The target is a DUF4469 domain-containing protein from Riemerella.

Target sequence: MSVFSITDKATGKADGTLTKGKNAEIKGTYIKIDGDNPKNGIVFKNLDNQNEVKLAKDSIVINEPSRVLILVPSDLEAGNYELSITTQSSKGSILLKEPRTETLNTPITIV

Starting minibinder sequence: LSRKELRRLLKEARQKIMFFLAKVDNGQTEGLKSDYKEIVDIQRIIAKGLGEEVEKDAAKYFKRAEKNIKSGNYDDTASNILDIAGVLKFDLEN

Predicted starting complex, target first:
Amino acid sequence: MSVFSITDKATGKADGTLTKGKNAEIKGTYIKIDGDNPKNGIVFKNLDNQNEVKLAKDSIVINEPSRVLILVPSDLEAGNYELSITTQSSKGSILLKEPRTETLNTPITIV
Amino acid sequence: LSRKELRRLLKEARQKIMFFLAKVDNGQTEGLKSDYKEIVDIQRIIAKGLGEEVEKDAAKYFKRAEKNIKSGNYDDTASNILDIAGVLKFDLEN
Repeated sequence: MSVFSITDKATGKADGTLTKGKNAEIKGTYIKIDGDNPKNGIVFKNLDNQNEVKLAKDSIVINEPSRVLILVPSDLEAGNYELSITTQSSKGSILLKEPRTETLNTPITIV
Repeated sequence: LSRKELRRLLKEARQKIMFFLAKVDNGQTEGLKSDYKEIVDIQRIIAKGLGEEVEKDAAKYFKRAEKNIKSGNYDDTASNILDIAGVLKFDLEN
């Protein structure tokens, strides 16, 4: 699993700035969120207060091995975040016993 | 090609993929079809070196990538290239 980029679909920017209530697209390899483990999902961690917000399943609009489109929560506090993806996705159709987590290298700014 | 050389070619393709994605994400289209060709030429070499089953698994993504680059659908092309990279990485790590 690797993350290559994240793009704000409201602005077209790929610099880590994301707009509340608008879509963001994550491109990578084997980033599909799959499996029954409750840890699977996307988490925004606020870097100022360490609060974490796990994205609702319904806000994962596209969920493909190379592309995940999300709806950024409209009530997410503006600020600087760390974004992570946790999934049991593996090569082919085989699911991992334990999920793995990848943190995006791109610093995230919610506006 | 040895497995060491195939892994090195995969890393080279990965670097070129990152450059391709940066252009697509910034709306830069100049030279993008040439950049695409460099990437898939390397990926085809890797796929052949890994064997017929890998070539079969990647075939649909190569076809989709070619259709999308010809149509100017560069965001979809980027996704196809990444799907190929995923297929090729499976055989090197397992």

All structures and binding effects described here are computed predictions; none were measured.

The first variant changes the binder's R to E at position 14, in helix 1, and F to Y at position 90, in helix 4. The template, meaning the best design so far, is the starting sequence, which docks too uncertainly to assign contacts. The variant performs about the same in silico. It also lacks a reliable pose, and neither substitution is kept.

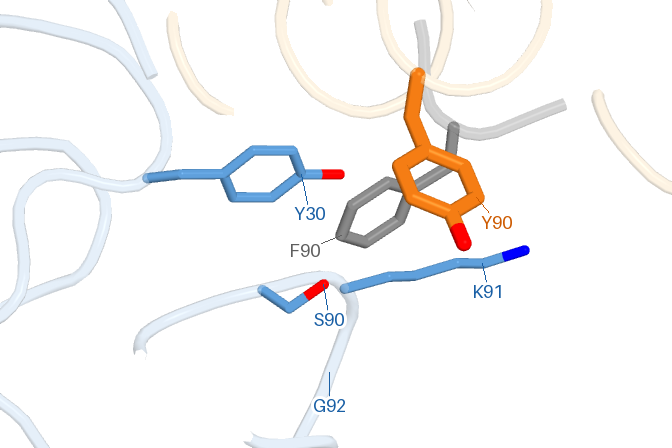
F to Y at position 90 near target Y30 and K91, with the old side chain gray, the new one orange and target residues blue. The close-ups each come from a single predicted structure, whose polar contacts are dashed; only those that persist from model to model count as bonds in the text.

On the same template, helix 1 takes R to A at position 14 and L to M at position 21. This pair underperforms in silico and is dropped. With neither design placed reliably, there are no contacts to explain why.

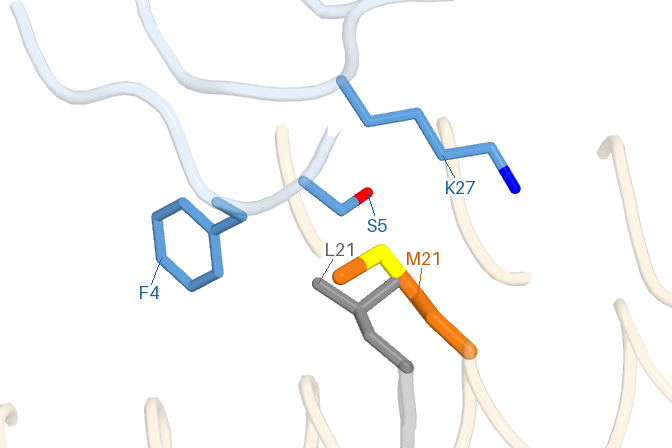
L to M at position 21, beside target F4, S5 and K27.

Next come S to T at position 79 and K to Q at position 89, two helix 4 sites with no assignable partners. The variant is predicted to stabilize the complex and becomes the template. A defined pose emerges, with T79 grazing target S66 and R67, and Q89 grazing target S2 and T29. Removing a positive charge may help near a surface bearing several basic residues, but either substitution could be responsible.

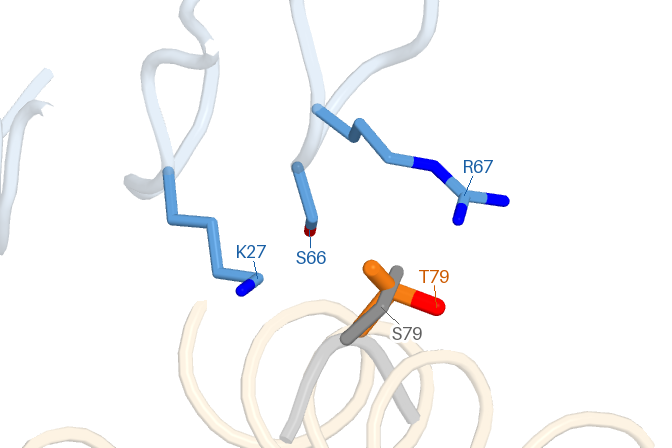
S to T at position 79, with target K27, S66 and R67.

R to E at position 14 and F to Y at position 90 return on this template, where R14 rests on target F4 and F90 on target Y30 and K91. Predicted stability is essentially unchanged, so the template stays. Both new side chains keep the same partners. Elsewhere, binder Q89 gains a hydrogen bond to target S2 while binder D25 loses its salt bridge to target K27, changes that may cancel.

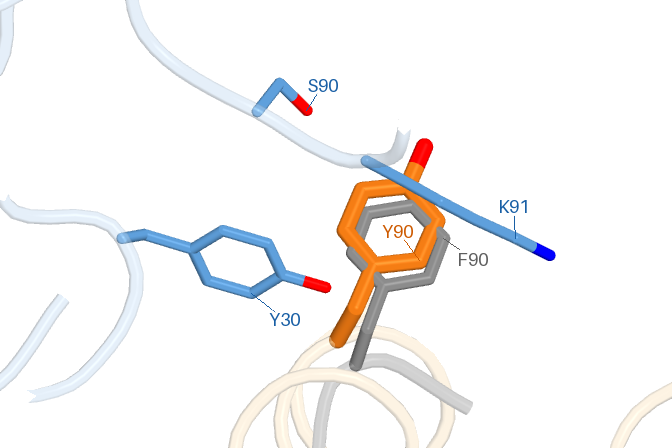
F to Y at position 90, among target Y30, S90 and K91.

Another variant combines K to I at position 60, in helix 3, with V to E at position 87, in helix 4. K60 has no lasting contact with the target, and V87 only brushes target Y30. The result is level with the template in silico and is not carried forward. I60 stays off the interface, while E87 forms a salt bridge with target K91, whose benefit may be offset by the cost of shedding water from the charges.

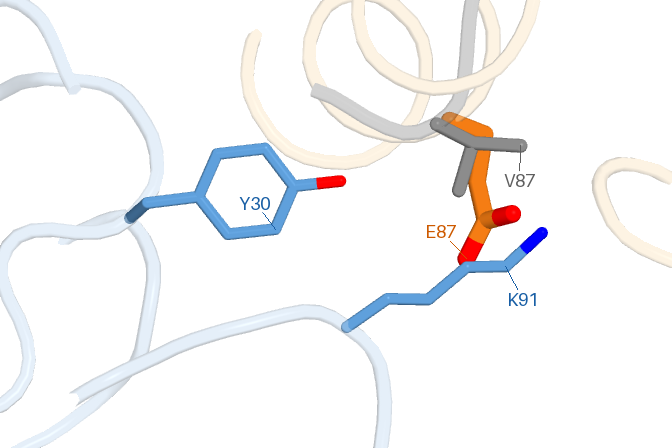
V to E at position 87, next to target Y30 and K91.

K to R at position 56, a helix 3 site without a steady target partner, is paired with T to V at position 79, which lightly touches target S66 and R67. The variant outperforms the template in silico and replaces it. R56 remains uninvolved, but V79 packs against target R67. Valine has a methyl in place of threonine's hydroxyl, which plausibly suits the hydrocarbon stretch of arginine, although its effect is not isolated.

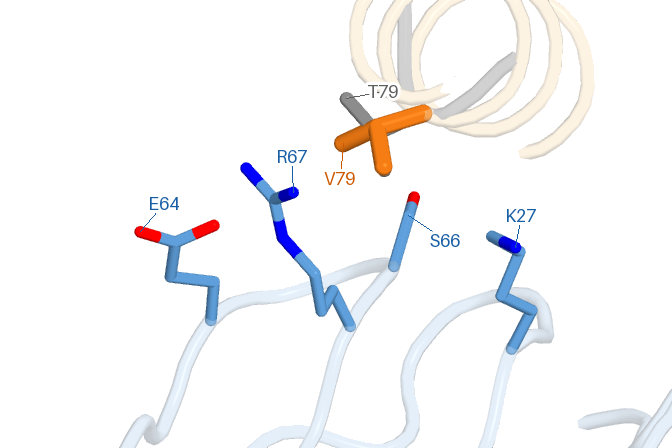
T to V at position 79, with target K27, E64, S66 and R67.

Helix 4 then receives D to K at position 75 and L to Q at position 82. D75 forms salt bridges with target K27 and R67, despite lying near the target's acidic E25, and L82 nestles against target F4, K27 and G28. These substitutions are predicted to destabilize the complex severely and are discarded. No dependable pose remains. Lysine probably repels the basic pair, and glutamine brings a polar amide into a site of nonpolar packing.

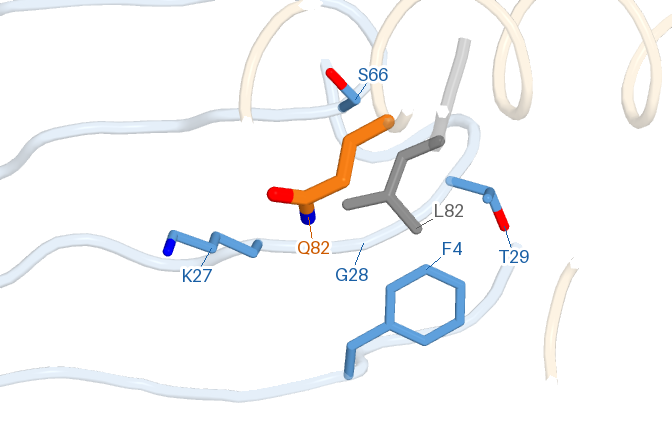
L to Q at position 82, surrounded by target F4, K27, G28, T29 and S66.

The next variant has D to E at position 57, L to Q at position 82 and D to S at position 83. From helix 3, D57 forms a salt bridge with target K91. L82 covers the patch around target F4, and D83 hydrogen-bonds to target S66, including through backbone. The variant underperforms badly in silico and is set aside. Its placement becomes uncertain. Glutamine at 82 is again a suspect, but a shorter side chain at 83 or a longer one at 57 could also disrupt polar contacts.

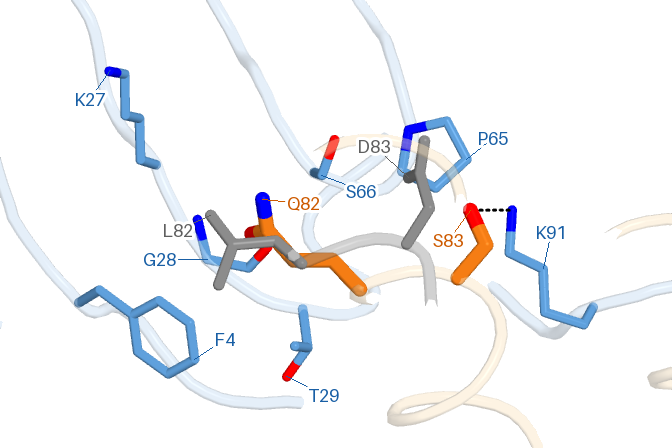
L to Q at position 82 and D to S at position 83, near target F4, K27, G28 and S66.

D to E at position 75, D to E at position 83 and F to L at position 90 are tried together. On the target, D75 pairs with K27 and R67, D83 bonds to S66, and F90 lies against Y30 and K91. Strong destabilization is predicted, and the template stands. The variant has no settled pose although every charge is preserved, suggesting that the length of the acids, the aromatic ring, or both matter.

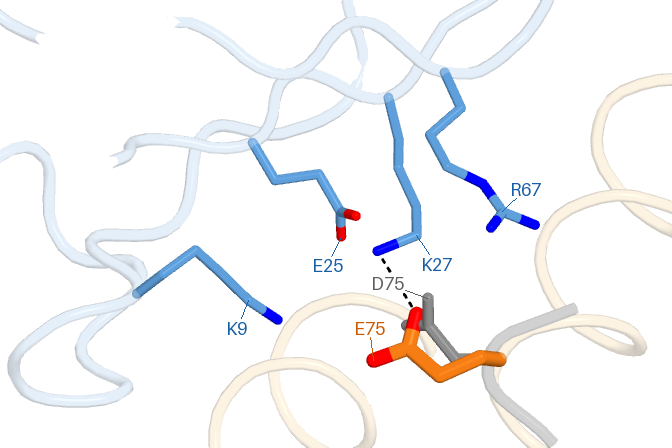
D to E at position 75, with target K9, E25, K27 and R67.

Two helix 4 neighbors change next, A to I at position 85 and G to I at position 86. A85 just reaches target T29, and G86 makes a backbone hydrogen bond to target Y30. The pair is predicted to stabilize the complex and is kept. Both isoleucines pack against target T29, and I86 also meets target Y30 and P65 while retaining the backbone bond. The added bulk probably fills empty space. Binder L21 gains packing on target K27 and binder L82 on target T29, while binder F90 trades packing on target Y30 for a backbone hydrogen bond. These gains apparently outweigh the loss of binder D25's salt bridge and binder Q89's hydrogen bond to target T29.

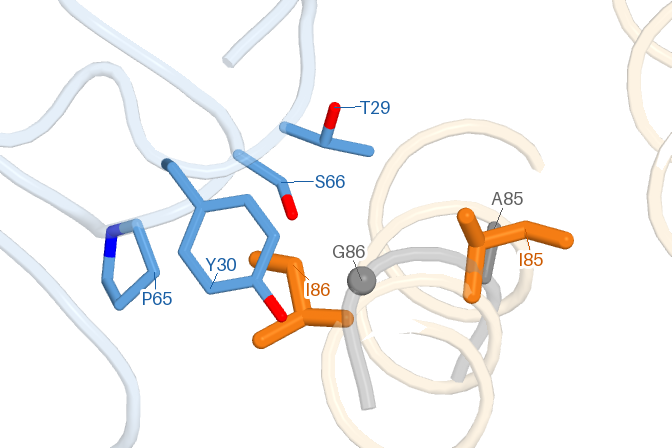
A to I at position 85 and G to I at position 86, with target T29, Y30, P65 and S66.

The following variant carries D to N at position 75, Q to L at position 89 and F to L at position 90. D75 bridges target K27 and R67, Q89 skims target Y30, and F90 adds packing on target K91 and I94 to its backbone bond. In silico it underperforms by a wide margin and is rejected. N75 makes hydrogen bonds to target E25 and K27 in place of the salt bridges, L89 rests on target Y30, and L90 keeps only target K91. Among other shifts, binder D57 loses its salt bridge while binder D25 regains one. Losing the charge at 75 and the ring at 90 likely costs more than the new contacts return.

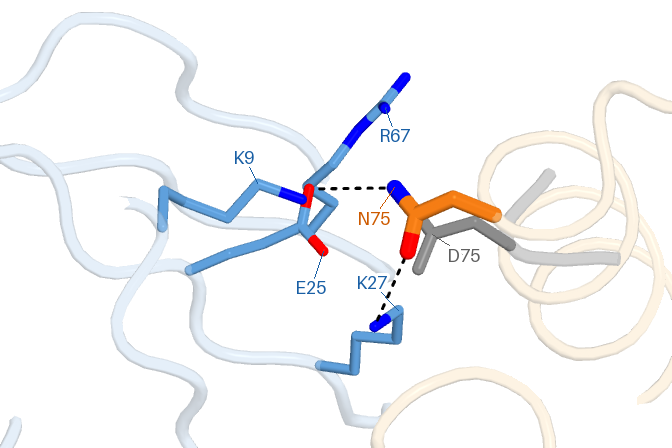
D to N at position 75, beside target K9, E25, K27 and R67.

F to Y at position 90 is now made alone, where F90 bonds through backbone to target Y30 and leans on target K91 and I94. It outperforms the template in silico and is carried forward. Y90 has the same contacts, so they do not explain the gain. The earlier neutral results with tyrosine came on other templates and alongside glutamate at 14, and either difference may have masked a benefit.

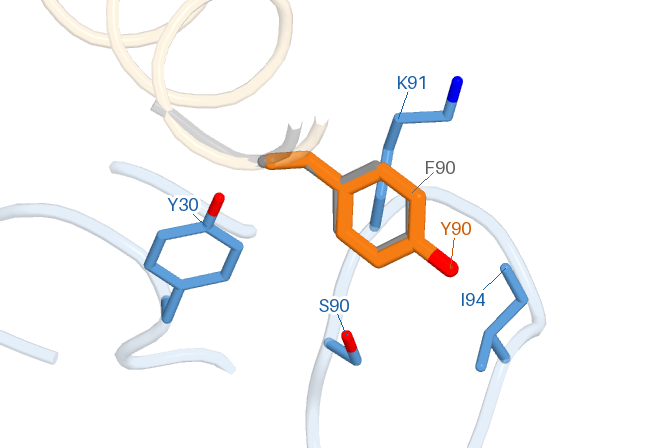
F to Y at position 90, with target Y30, S90, K91 and I94.

I to L at position 42, in helix 2, and K to A at position 67, in helix 3, alter residues with no persistent target contact. Predicted stability hardly moves, and neither is kept. The replacements also stay clear of the target, which probably accounts for the result.

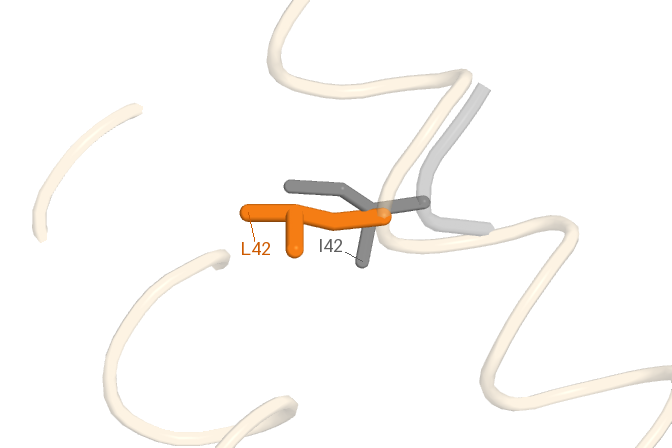
I to L at position 42, with no target residue close enough to draw.

Back in helix 4, V to S at position 79 accompanies L to D at position 82. V79 sits against target K27 and R67, and L82 against target F4, K27, G28 and S66. The variant is predicted to destabilize the complex greatly and is dropped. It no longer docks reliably. Despite the nearby positive charges, this patch seems to need nonpolar packing, and burying an aspartate there is likely costly.

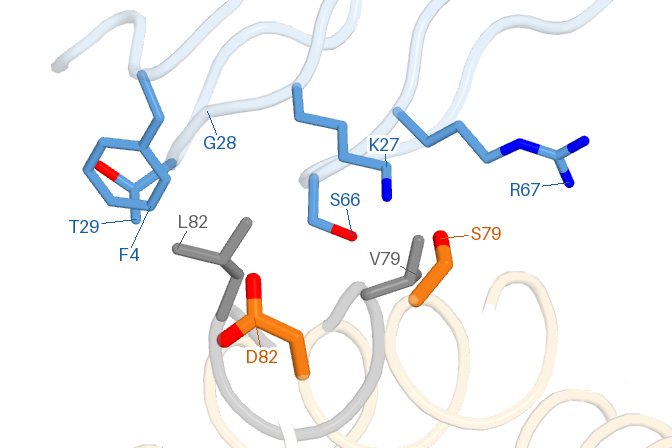
V to S at position 79 and L to D at position 82, near target F4, K27, S66 and R67.

A single substitution follows in helix 1, M to A at position 18, where methionine makes only glancing contact with target F4. The variant ties with the template in silico and is not adopted. A18 does pack against that ring, so a long side chain appears unnecessary here.

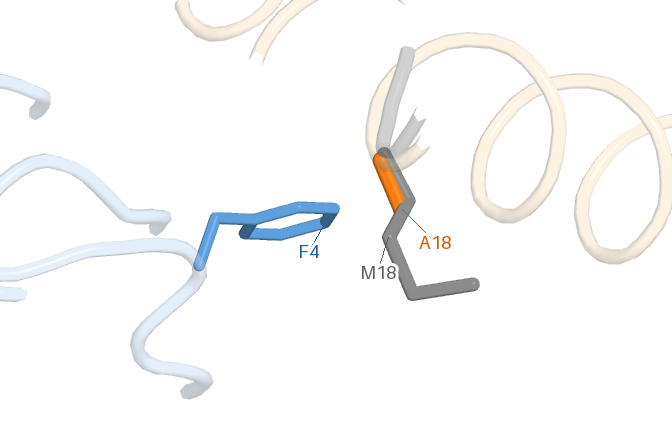
M to A at position 18, beside target F4.

M to A at position 18 is then combined with L to I at position 21 and V to E at position 87. M18 grazes target F4, L21 lies on target F4 and K27, and V87 brushes target K91. Together they are predicted to stabilize the complex, and all three enter the template. A18 and I21 pack against target F4, with I21 giving up target K27. E87 forms a salt bridge with target K91 and packs along it, as binder I86 loses that contact. Since A18 and E87 each appeared in a neutral variant, the gain may come from I21 or from the combination.

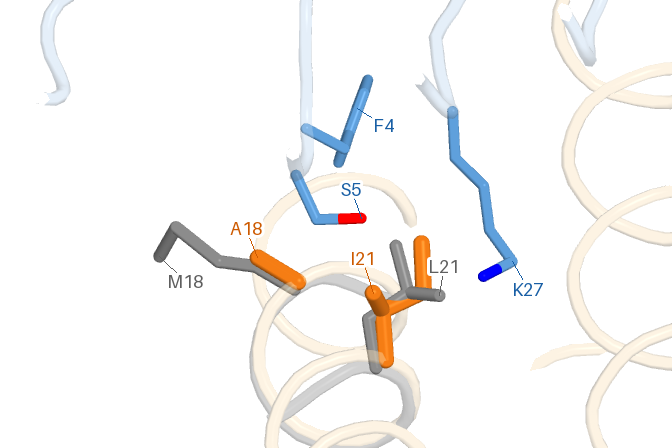
M to A at position 18 and L to I at position 21, with target F4, S5 and K27.

Another pair is V to Q at position 79 and I to V at position 86. V79 contacts target K27 and R67, while I86 spans target T29, Y30 and P65. The variant underperforms heavily in silico, leaving the template in place. No trustworthy pose is found. A polar side chain at 79, a smaller one at 86, or both may undo the close fit of helix 4.

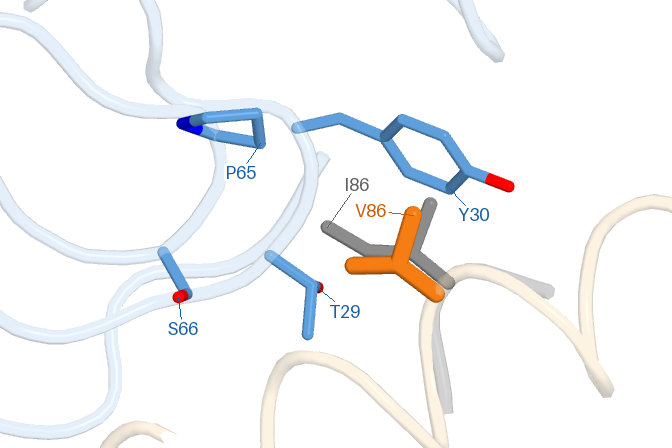
I to V at position 86, among target T29, Y30, P65 and S66.

D to N at position 25 comes with A to T at position 78 and Q to M at position 89. In helix 1, D25 touches target A14 and forms a salt bridge with target K27. In helix 4, A78 packs against that lysine and Q89 skims target Y30. A large destabilization is predicted, and none is retained. The pose becomes undefined. Lost charge or crowding around target K27 could be responsible, though methionine's role cannot be separated.

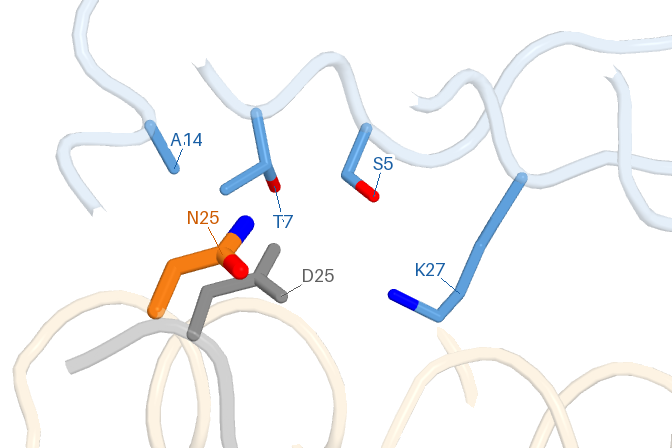
D to N at position 25, overlaid on the template's pose, with target S5, T7, A14 and K27.

The best design overall far outperforms the start in silico and has a confidently predicted interface. It differs from the start in carrying A18, I21, R56, V79, I85, I86, E87, Q89 and Y90.

Final sequence: LSRKELRRLLKEARQKIAFFIAKVDNGQTEGLKSDYKEIVDIQRIIAKGLGEEVERDAAKYFKRAEKNIKSGNYDDTAVNILDIIIELQYDLEN

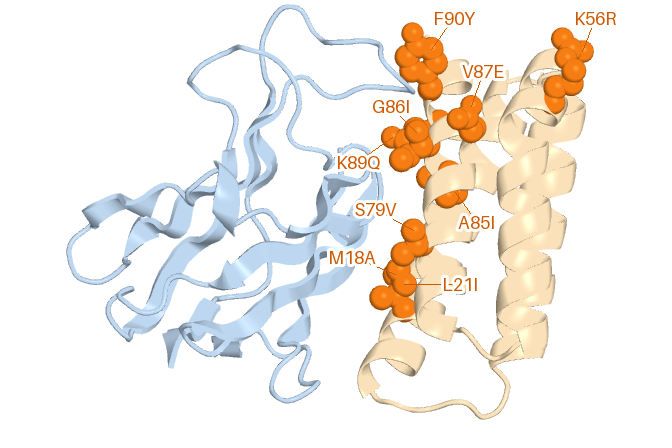
The final complex, with the target pale blue, the binder pale orange and side chains that differ from the start as orange spheres.

The predictions favor a binder whose helix 4 lays a nonpolar ridge across the target: V79 against target K27 and R67, L82 against target F4 and K27 through T29, I85 on target T29, and I86 on target T29, Y30 and P65. Position 90 does best as an aromatic residue, preferably tyrosine, against target K91 and I94. Helix 1 adds packing around target F4 through R14, I17, A18 and I21.

Around this core, the favored design places acidic side chains: binder D25 and D75 pair with target K27, D76 with target R67, and D57 and E87 with target K91, while binder D83 hydrogen-bonds to target S66. The predictions argue against polar residues at binder positions 79 and 82, smaller ones at 86, leucine at 90, and replacing aspartate at 75 or 83, even with glutamate. Changes at 25 and 78 also deserve caution. Each of these warnings rests on variants with several substitutions, so the individual costs remain uncertain.